# Side-chain replacements in a nanobody against a DUF192 protein

The target was a DUF192 domain-containing protein, possibly represented here by a single domain. The site studied combined a helix with several loops carrying polar, charged and aromatic side chains.

Target sequence: MMRFLLLSTLMMATFLPAGAGTQGPPDSSLRLYPLKDLRVVKVGLGKVTIPCWLMDTRAKQAEGMMYLTASEVPMDKGMLFAFPDAQPRSFYNRNVTFDLDLAYIDAQGVAFKRIVLKAKSEKSVPSEKPAKYVLEMRAGAFKKLGIKSGSKFSIPKDAVGK

Starting nanobody sequence: EVQLVESGGRLVRTGGSLRLSCAASGFTSSIDVTGWFRQAPGKEREVVAAIFSSGGYTWHADFVKGRFTISRDNAKNTVYLQMNSLKPEDTAVYYCAASKYGVRSFYGDEYDYWGQGTQVTVSS

A model of the two together, with the target as the first chain:
Amino acid sequence: MMRFLLLSTLMMATFLPAGAGTQGPPDSSLRLYPLKDLRVVKVGLGKVTIPCWLMDTRAKQAEGMMYLTASEVPMDKGMLFAFPDAQPRSFYNRNVTFDLDLAYIDAQGVAFKRIVLKAKSEKSVPSEKPAKYVLEMRAGAFKKLGIKSGSKFSIPKDAVGK
Amino acid sequence: EVQLVESGGRLVRTGGSLRLSCAASGFTSSIDVTGWFRQAPGKEREVVAAIFSSGGYTWHADFVKGRFTISRDNAKNTVYLQMNSLKPEDTAVYYCAASKYGVRSFYGDEYDYWGQGTQVTVSS
Repeated sequence: MMRFLLLSTLMMATFLPAGAGTQGPPDSSLRLYPLKDLRVVKVGLGKVTIPCWLMDTRAKQAEGMMYLTASEVPMDKGMLFAFPDAQPRSFYNRNVTFDLDLAYIDAQGVAFKRIVLKAKSEKSVPSEKPAKYVLEMRAGAFKKLGIKSGSKFSIPKDAVGK
Repeated sequence: EVQLVESGGRLVRTGGSLRLSCAASGFTSSIDVTGWFRQAPGKEREVVAAIFSSGGYTWHADFVKGRFTISRDNAKNTVYLQMNSLKPEDTAVYYCAASKYGVRSFYGDEYDYWGQGTQVTVSS
């Protein structure tokens, strides 16, 4: 049984990505998961709490911040990708029109690699070590919060990847 | 688009070695990640190894570490899987897959292009 064929037939949306090599202006009405429908969790960093949209399924994680305007993403709010296991990851900024700060985070909640994803970049940056979580914020937010390699996050126990 | 063709699968004895090849053609400059997957009869398909265009970073699943090595020849648009110390449990159809964009995880649904597969059989 060819499981990849079943996955291709489960695509509910039209194949709008027929123009997948091009990136238009942001339009959050294109989102499969509107921000208002996403659970928000609180990620701790010392005495600071960062509210984050929780991306706990593969479909949410594939969409990420695509099609959002910068004004829809406050500088003090993040997007937390929570995976069921720690694996090497690679992240990109396709269909995101603003720069992102990104932290690759291990299973113990420790950031081990901090990068910037440039607006619209389709070139991915690998984690190079197993990551259980990824935190994305607008570029500049990590500097404001002091987020760097070695930063320890308190991630809610119920922020579990599925 | 991109076409992937695997080759090199055959019958080998336990402890033997084999090299699989994945030749890419078409718009190959769009490929960001190439991976090897395998599927044994009655089992789910599983990722074996991956190679990233950025920095040439490679990853291998724990069950093949020390035995299998993924590599790339950019001049030939070919990715290899060198398989050493083969065991009967390595018997499977091996698939090459490639993604235009980075992979957030090694799940098969993140890969855009798939080869037809090559059979590897390891006899006792």

Residues are numbered sequentially along each chain, rather than by an antibody scheme. Every structure and every gain or loss in binding was computed, not measured.

The 124-residue nanobody initially used all three binding loops. CDR1 reached target Ser124, CDR2 lay against target Pro88, Ser90, Pro126 and Glu128, and CDR3 spanned the target's Gln87–Arg94 stretch and the helix bearing Arg58. Each variant was made from the parent sequence, meaning the best design at that point.

## Phe52→Val

The Phe52→Val variant was predicted to bind less well than the parent sequence. In CDR2, the phenylalanine ring had rested against target Ser90 and Pro126. The variant could not be placed reliably, but valine may have been too short to cover that surface. Phe52 stayed.

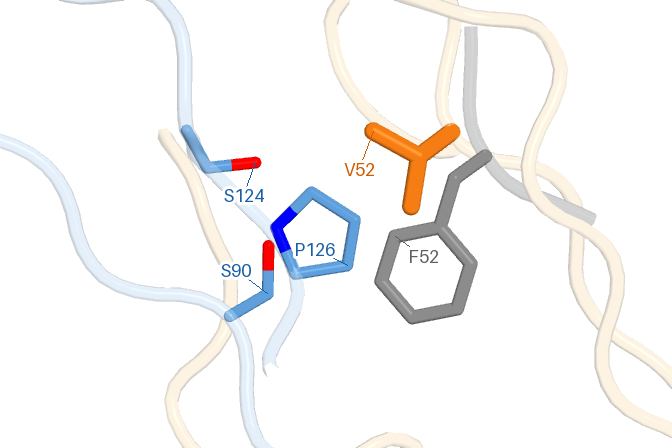
Phe52→Val, with the old side chain gray, the new one orange, and target Ser90, Ser124 and Pro126 blue. In every panel, a dashed line is a polar contact in that particular model; a bond that most other predictions lack is treated as absent in the text.

## Tyr101→Arg

Computed against the parent sequence, Tyr101→Arg was negative for binding and was dropped. This CDR3 tyrosine had packed against target Tyr92, Arg94 and Glu122. No dependable pose emerged for arginine, which plausibly sacrificed a flat packing surface while bringing positive charge near target Arg94.

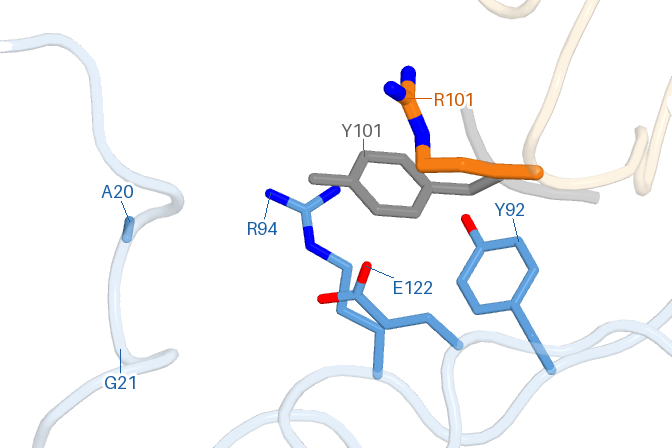
Tyr101→Arg beside target Tyr92, Arg94 and Glu122.

## Gly102→Ser

The result for Gly102→Ser was poorer predicted binding, so glycine remained. This CDR3 residue had only grazed target Ser90, Tyr92 and Ser124, and serine's placement was uncertain. Those contacts explained little, although glycine can allow backbone shapes and close approaches that a side chain hinders.

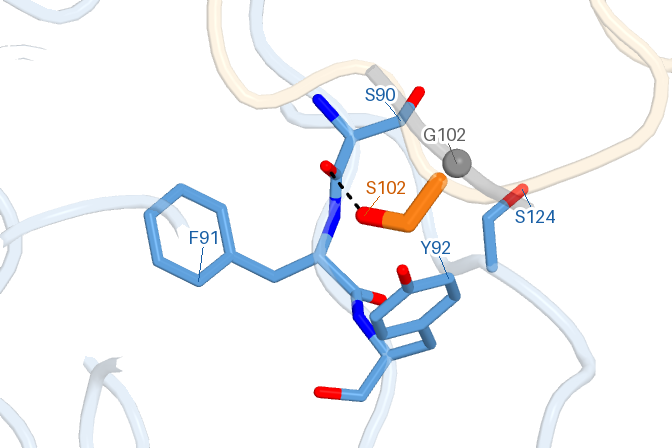
Gly102→Ser near target Ser90, Phe91, Tyr92 and Ser124.

## Ser105→Lys

The predicted change in binding for Ser105→Lys was a decrease, and serine was kept. It had sat in CDR3, in light contact with target Gln87 and Arg89. Lysine's contacts could not be established, but a long, positive side chain may have been unwelcome near target Arg58 and Arg89.

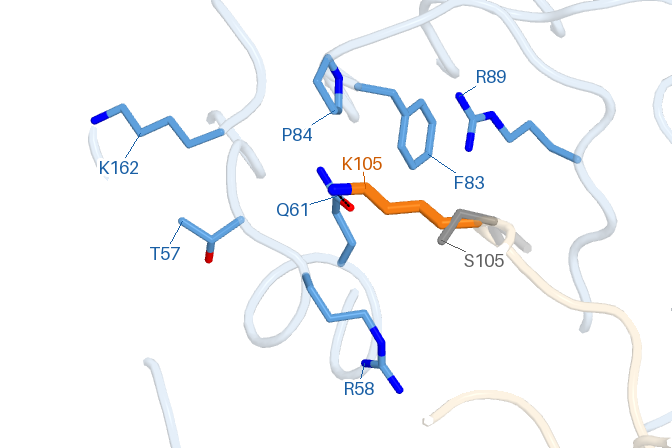
Ser105→Lys among target Arg58, Gln61, Phe83 and Arg89.

## Gly102→Ile, Ser105→Thr and Tyr107→Val

With Gly102→Ile, Ser105→Thr and Tyr107→Val, the modelled binder underperformed the parent sequence and was set aside. Binder Gly102 and Ser105 had skimmed the target loops, while Tyr107 had leaned on target Arg58. All three new side chains branch near the backbone and might have strained CDR3, but there was no reliable pose, and no single replacement could be blamed.

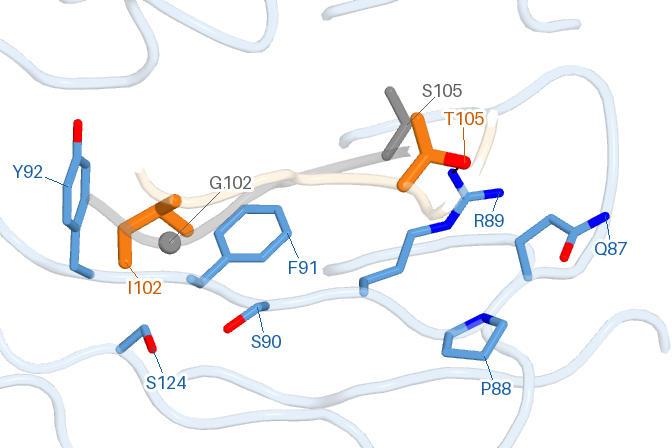
Gly102→Ile and Ser105→Thr along target Gln87 to Tyr92.

## Tyr101→Lys, Ser105→Glu and Phe106→Thr

Predicted binding was greatly impaired in the variant combining Tyr101→Lys, Ser105→Glu and Phe106→Thr. Binder Tyr101 had covered target Tyr92, Arg94 and Glu122, and binder Phe106 had lain against target Gln87 and Pro88. Losing both rings could have been costly, as could adding charge at the lightly engaged position 105. The new arrangement was unresolved, and none of the replacements was kept.

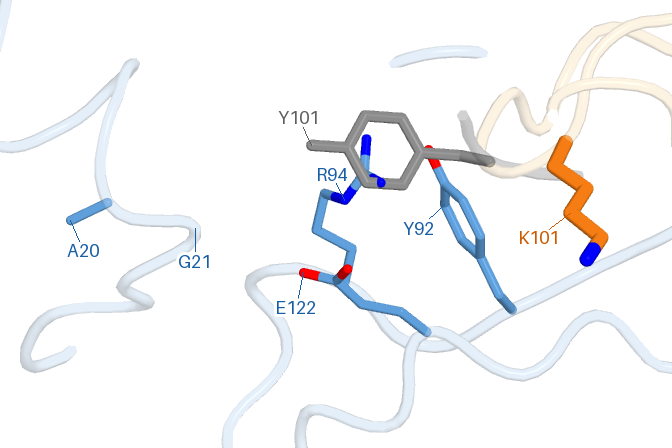
Tyr101→Lys beside target Tyr92, Arg94 and Glu122.

## Tyr57→Ser

For Tyr57→Ser, the computed comparison with the parent sequence was unfavorable, and tyrosine stayed. Its ring had extended from CDR2 to meet target Glu128. Serine keeps a hydroxyl but probably lacked the reach, although no trustworthy pose was available to confirm this.

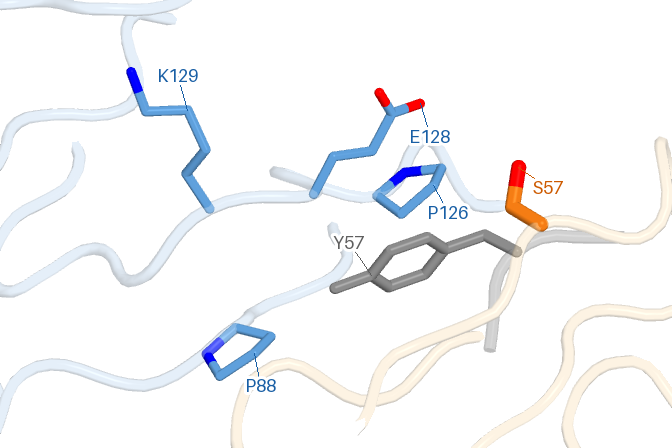
Tyr57→Ser near target Pro88, Pro126 and Glu128.

## Trp59→Val

Trp59→Val came out with improved predicted binding and became the parent sequence. The CDR2 tryptophan had packed against target Pro88, whereas valine met both Gln87 and Pro88, and the nanobody shifted.

Binder Phe52 traded target Pro126 for Arg89, and binder Ser105 settled against target Arg58. Binder Arg104 gained a hydrogen bond to the backbone of target Tyr92 while giving up packing against Gln61 and Phe83. The smaller side chain may therefore have helped by letting the whole interface reseat.

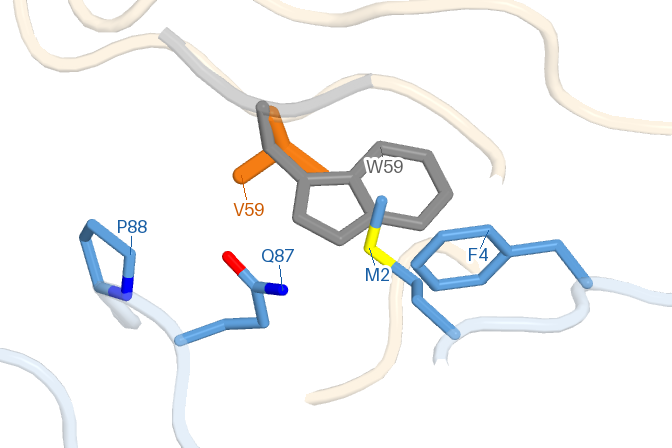
Trp59→Val near target Gln87 and Pro88, with the old binder superimposed on the new pose.

## Tyr107→Leu

Tyr107→Leu registered a large decrease in computed binding and was discarded. In the new parent sequence, tyrosine had lain against Arg58 and Ala59 of the target helix. Leucine could not be positioned with confidence. Its shape may have fitted poorly, suggesting that hydrophobicity alone was not enough here.

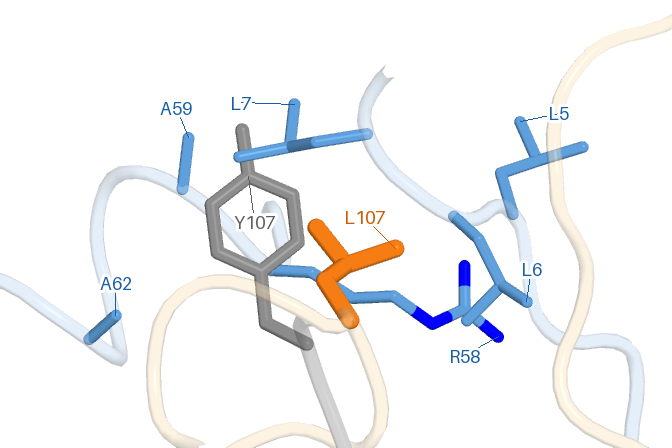
Tyr107→Leu overlaid on the earlier pose, near target Arg58, Ala59 and Ala62.

## Gly102→Lys, Arg104→Val and Ser105→Tyr

The binder carrying Gly102→Lys, Arg104→Val and Ser105→Tyr was predicted to fall far short of the parent sequence, which was retained. Binder Arg104 had hydrogen-bonded to the backbone of target Gln61 and Tyr92 and packed against Phe91 and Tyr92. Binder Ser105 had hydrogen-bonded to the backbone of target Arg58.

Valine lacks arginine's reach and polar tip, and large side chains at 102 and 105 may have crowded the loop. The variant had no credible pose, and these effects could not be separated.

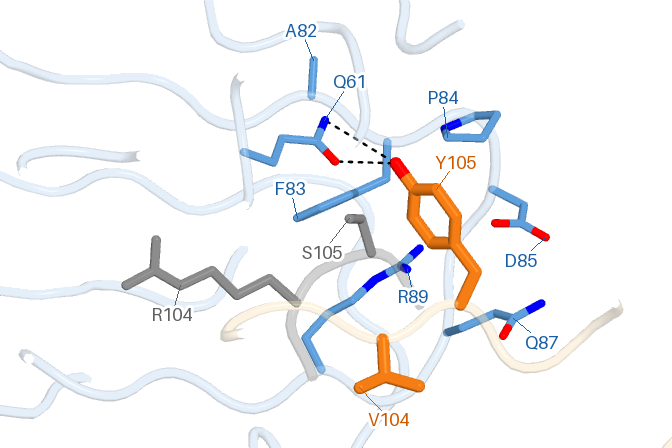
Arg104→Val and Ser105→Tyr near target Gln61, Phe83, Gln87 and Arg89.

## Tyr111→Phe

In predicted binding, the Tyr111→Phe variant was improved, and it became the parent sequence. Neither residue at this CDR3 position touched the target consistently, so contacts did not explain the gain. Removing the hydroxyl might have affected the loop's own packing.

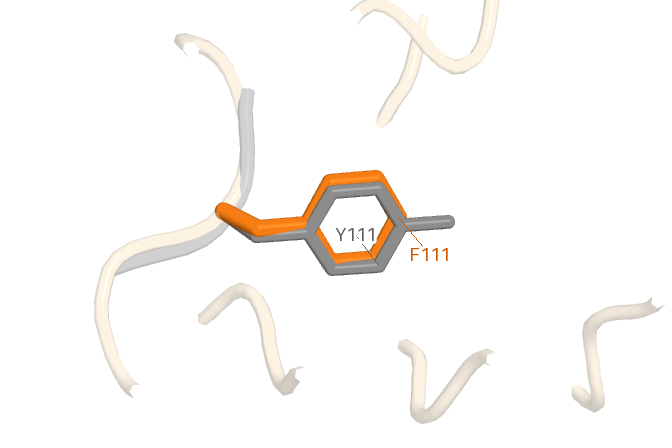
Tyr111→Phe, with no target residue close enough to draw.

## Lys100→Thr, Arg104→Lys and Tyr107→Ile

Computed together, Lys100→Thr, Arg104→Lys and Tyr107→Ile were strongly positive for binding, and all three entered the parent sequence. Binder Lys100 had made no lasting contact, while threonine brushed target Glu122. At 104, lysine preserved the packing against target Phe91 and Tyr92 and the hydrogen bond from its own backbone to Arg89, but lost arginine's bonds to the Gln61 and Tyr92 backbone. At 107, isoleucine kept target Arg58 and Ala59 and released Ala62.

Elsewhere, binder Tyr101 gained a hydrogen bond and binder Asp112 a salt bridge, both with target Arg94. Binder Tyr57 gained a hydrogen bond to the backbone of target Glu128, while the backbone of binder His60 lost one to target Gln87. The new polar contacts may have outweighed the losses, but no single replacement could be credited.

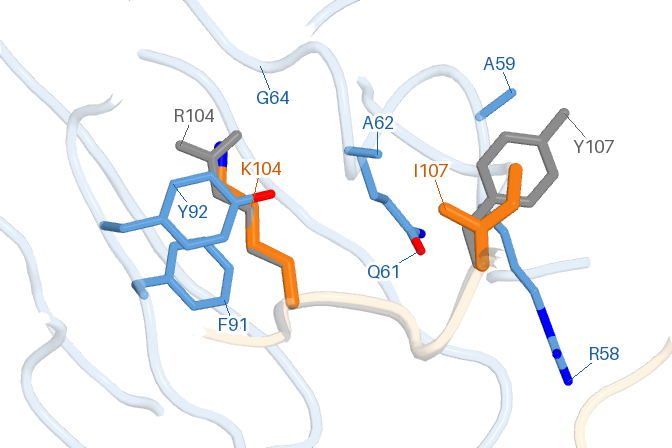
Arg104→Lys and Tyr107→Ile with target Arg58, Ala59, Phe91 and Tyr92.

## Phe52→Glu, Lys104→Tyr and Ser105→Thr

The outcome of Phe52→Glu, Lys104→Tyr and Ser105→Thr was much poorer predicted binding, and none was adopted. Binder Phe52 had covered target Pro88, Arg89 and Ser90. Binder Lys104 had lain along target Phe91 and Tyr92, and binder Ser105 against target Arg58 and Gln61. Burying a charge at 52 or adding bulk to CDR3 could have hurt, but the pose was too uncertain to tell.

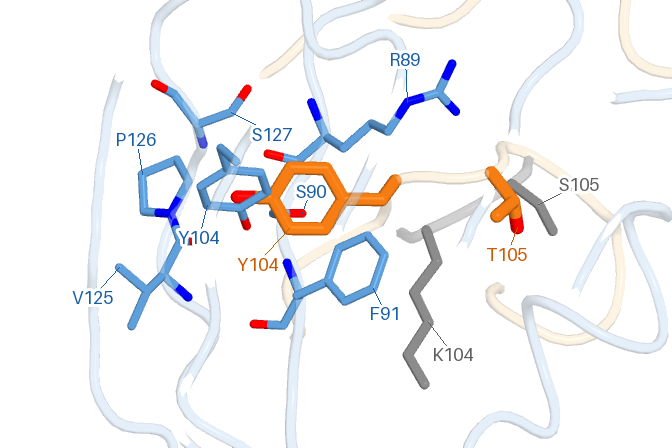
Lys104→Tyr and Ser105→Thr overlaid on the earlier pose, near target Arg89, Ser90 and Phe91.

## Phe106→Leu

The modelled change in binding for Phe106→Leu was a steep decrease, so phenylalanine stayed. It had made only glancing contact with target Arg58, Gln87, Pro88 and Arg89, and leucine still grazed the first two.

The clearer losses fell on its neighbors. Binder Val103 lost a backbone hydrogen bond to target Ser90, and binder Ser105 lost both its bond to the backbone of target Arg58 and its packing against Gln61. The ring may thus have braced CDR3 despite touching the target so lightly.

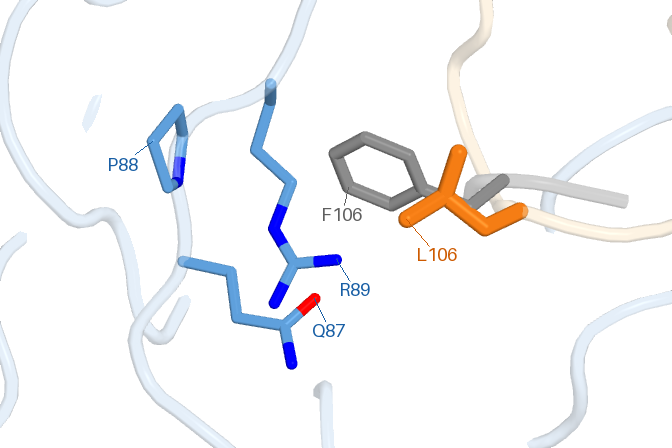
Phe106→Leu beside target Gln87, Pro88 and Arg89.

## Val59→Glu, Phe106→Met and Asp109→Met

With Val59→Glu, Phe106→Met and Asp109→Met, the binder was predicted to perform far below the parent sequence and was not kept. Binder Val59 had packed against target Gln87 and Pro88, with Phe106 lightly engaged nearby. Binder Asp109, originally salt-bridged to target Arg58, no longer had a steady partner. No reliable pose emerged, but a charge beside the proline and loss of the ring at 106 were both plausible costs.

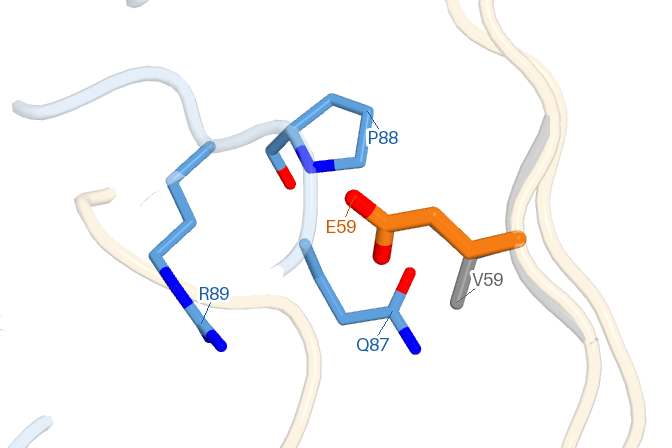
Val59→Glu overlaid on the earlier pose, beside target Gln87, Pro88 and Arg89.

## The replacements carried forward

The best design combined Trp59→Val, Lys100→Thr, Arg104→Lys, Tyr107→Ile and Tyr111→Phe. It was predicted to bind far better than the starting nanobody, with a confidently modelled interface.

Final sequence: EVQLVESGGRLVRTGGSLRLSCAASGFTSSIDVTGWFRQAPGKEREVVAAIFSSGGYTVHADFVKGRFTISRDNAKNTVYLQMNSLKPEDTAVYYCAASTYGVKSFIGDEFDYWGQGTQVTVSS

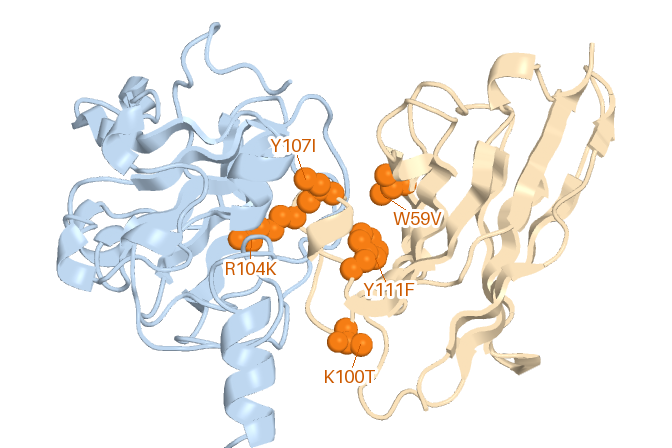
The final complex, with the target pale blue, the binder pale orange and side chains that differ from the start as orange spheres.

## What the predictions favored

The predictions favored a CDR3 that bridged the target's loops and helix. Binder Val103 paired backbone to backbone with target Ser90, and the long side chain of binder Lys104 lay against target Phe91 and Tyr92. An aromatic Tyr101 and acidic Asp112 on the binder engaged target Arg94, while binder Glu110 hydrogen-bonded to target Tyr92. A small, polar Ser105 and a branched Ile107 met the helix, although isoleucine was tested only in combination.

Around this core, the models preferred aromatic rings at binder positions 52, 57 and 106, a compact valine at 59, glycine at 102 and phenylalanine over tyrosine at 111. They argued against removing the rings at 52, 57, 101 or 106, enlarging 102 or 105, and placing leucine at 107. Even positions with little direct contact, notably 102 and 106, appeared to need side chains that preserved the loop's shape.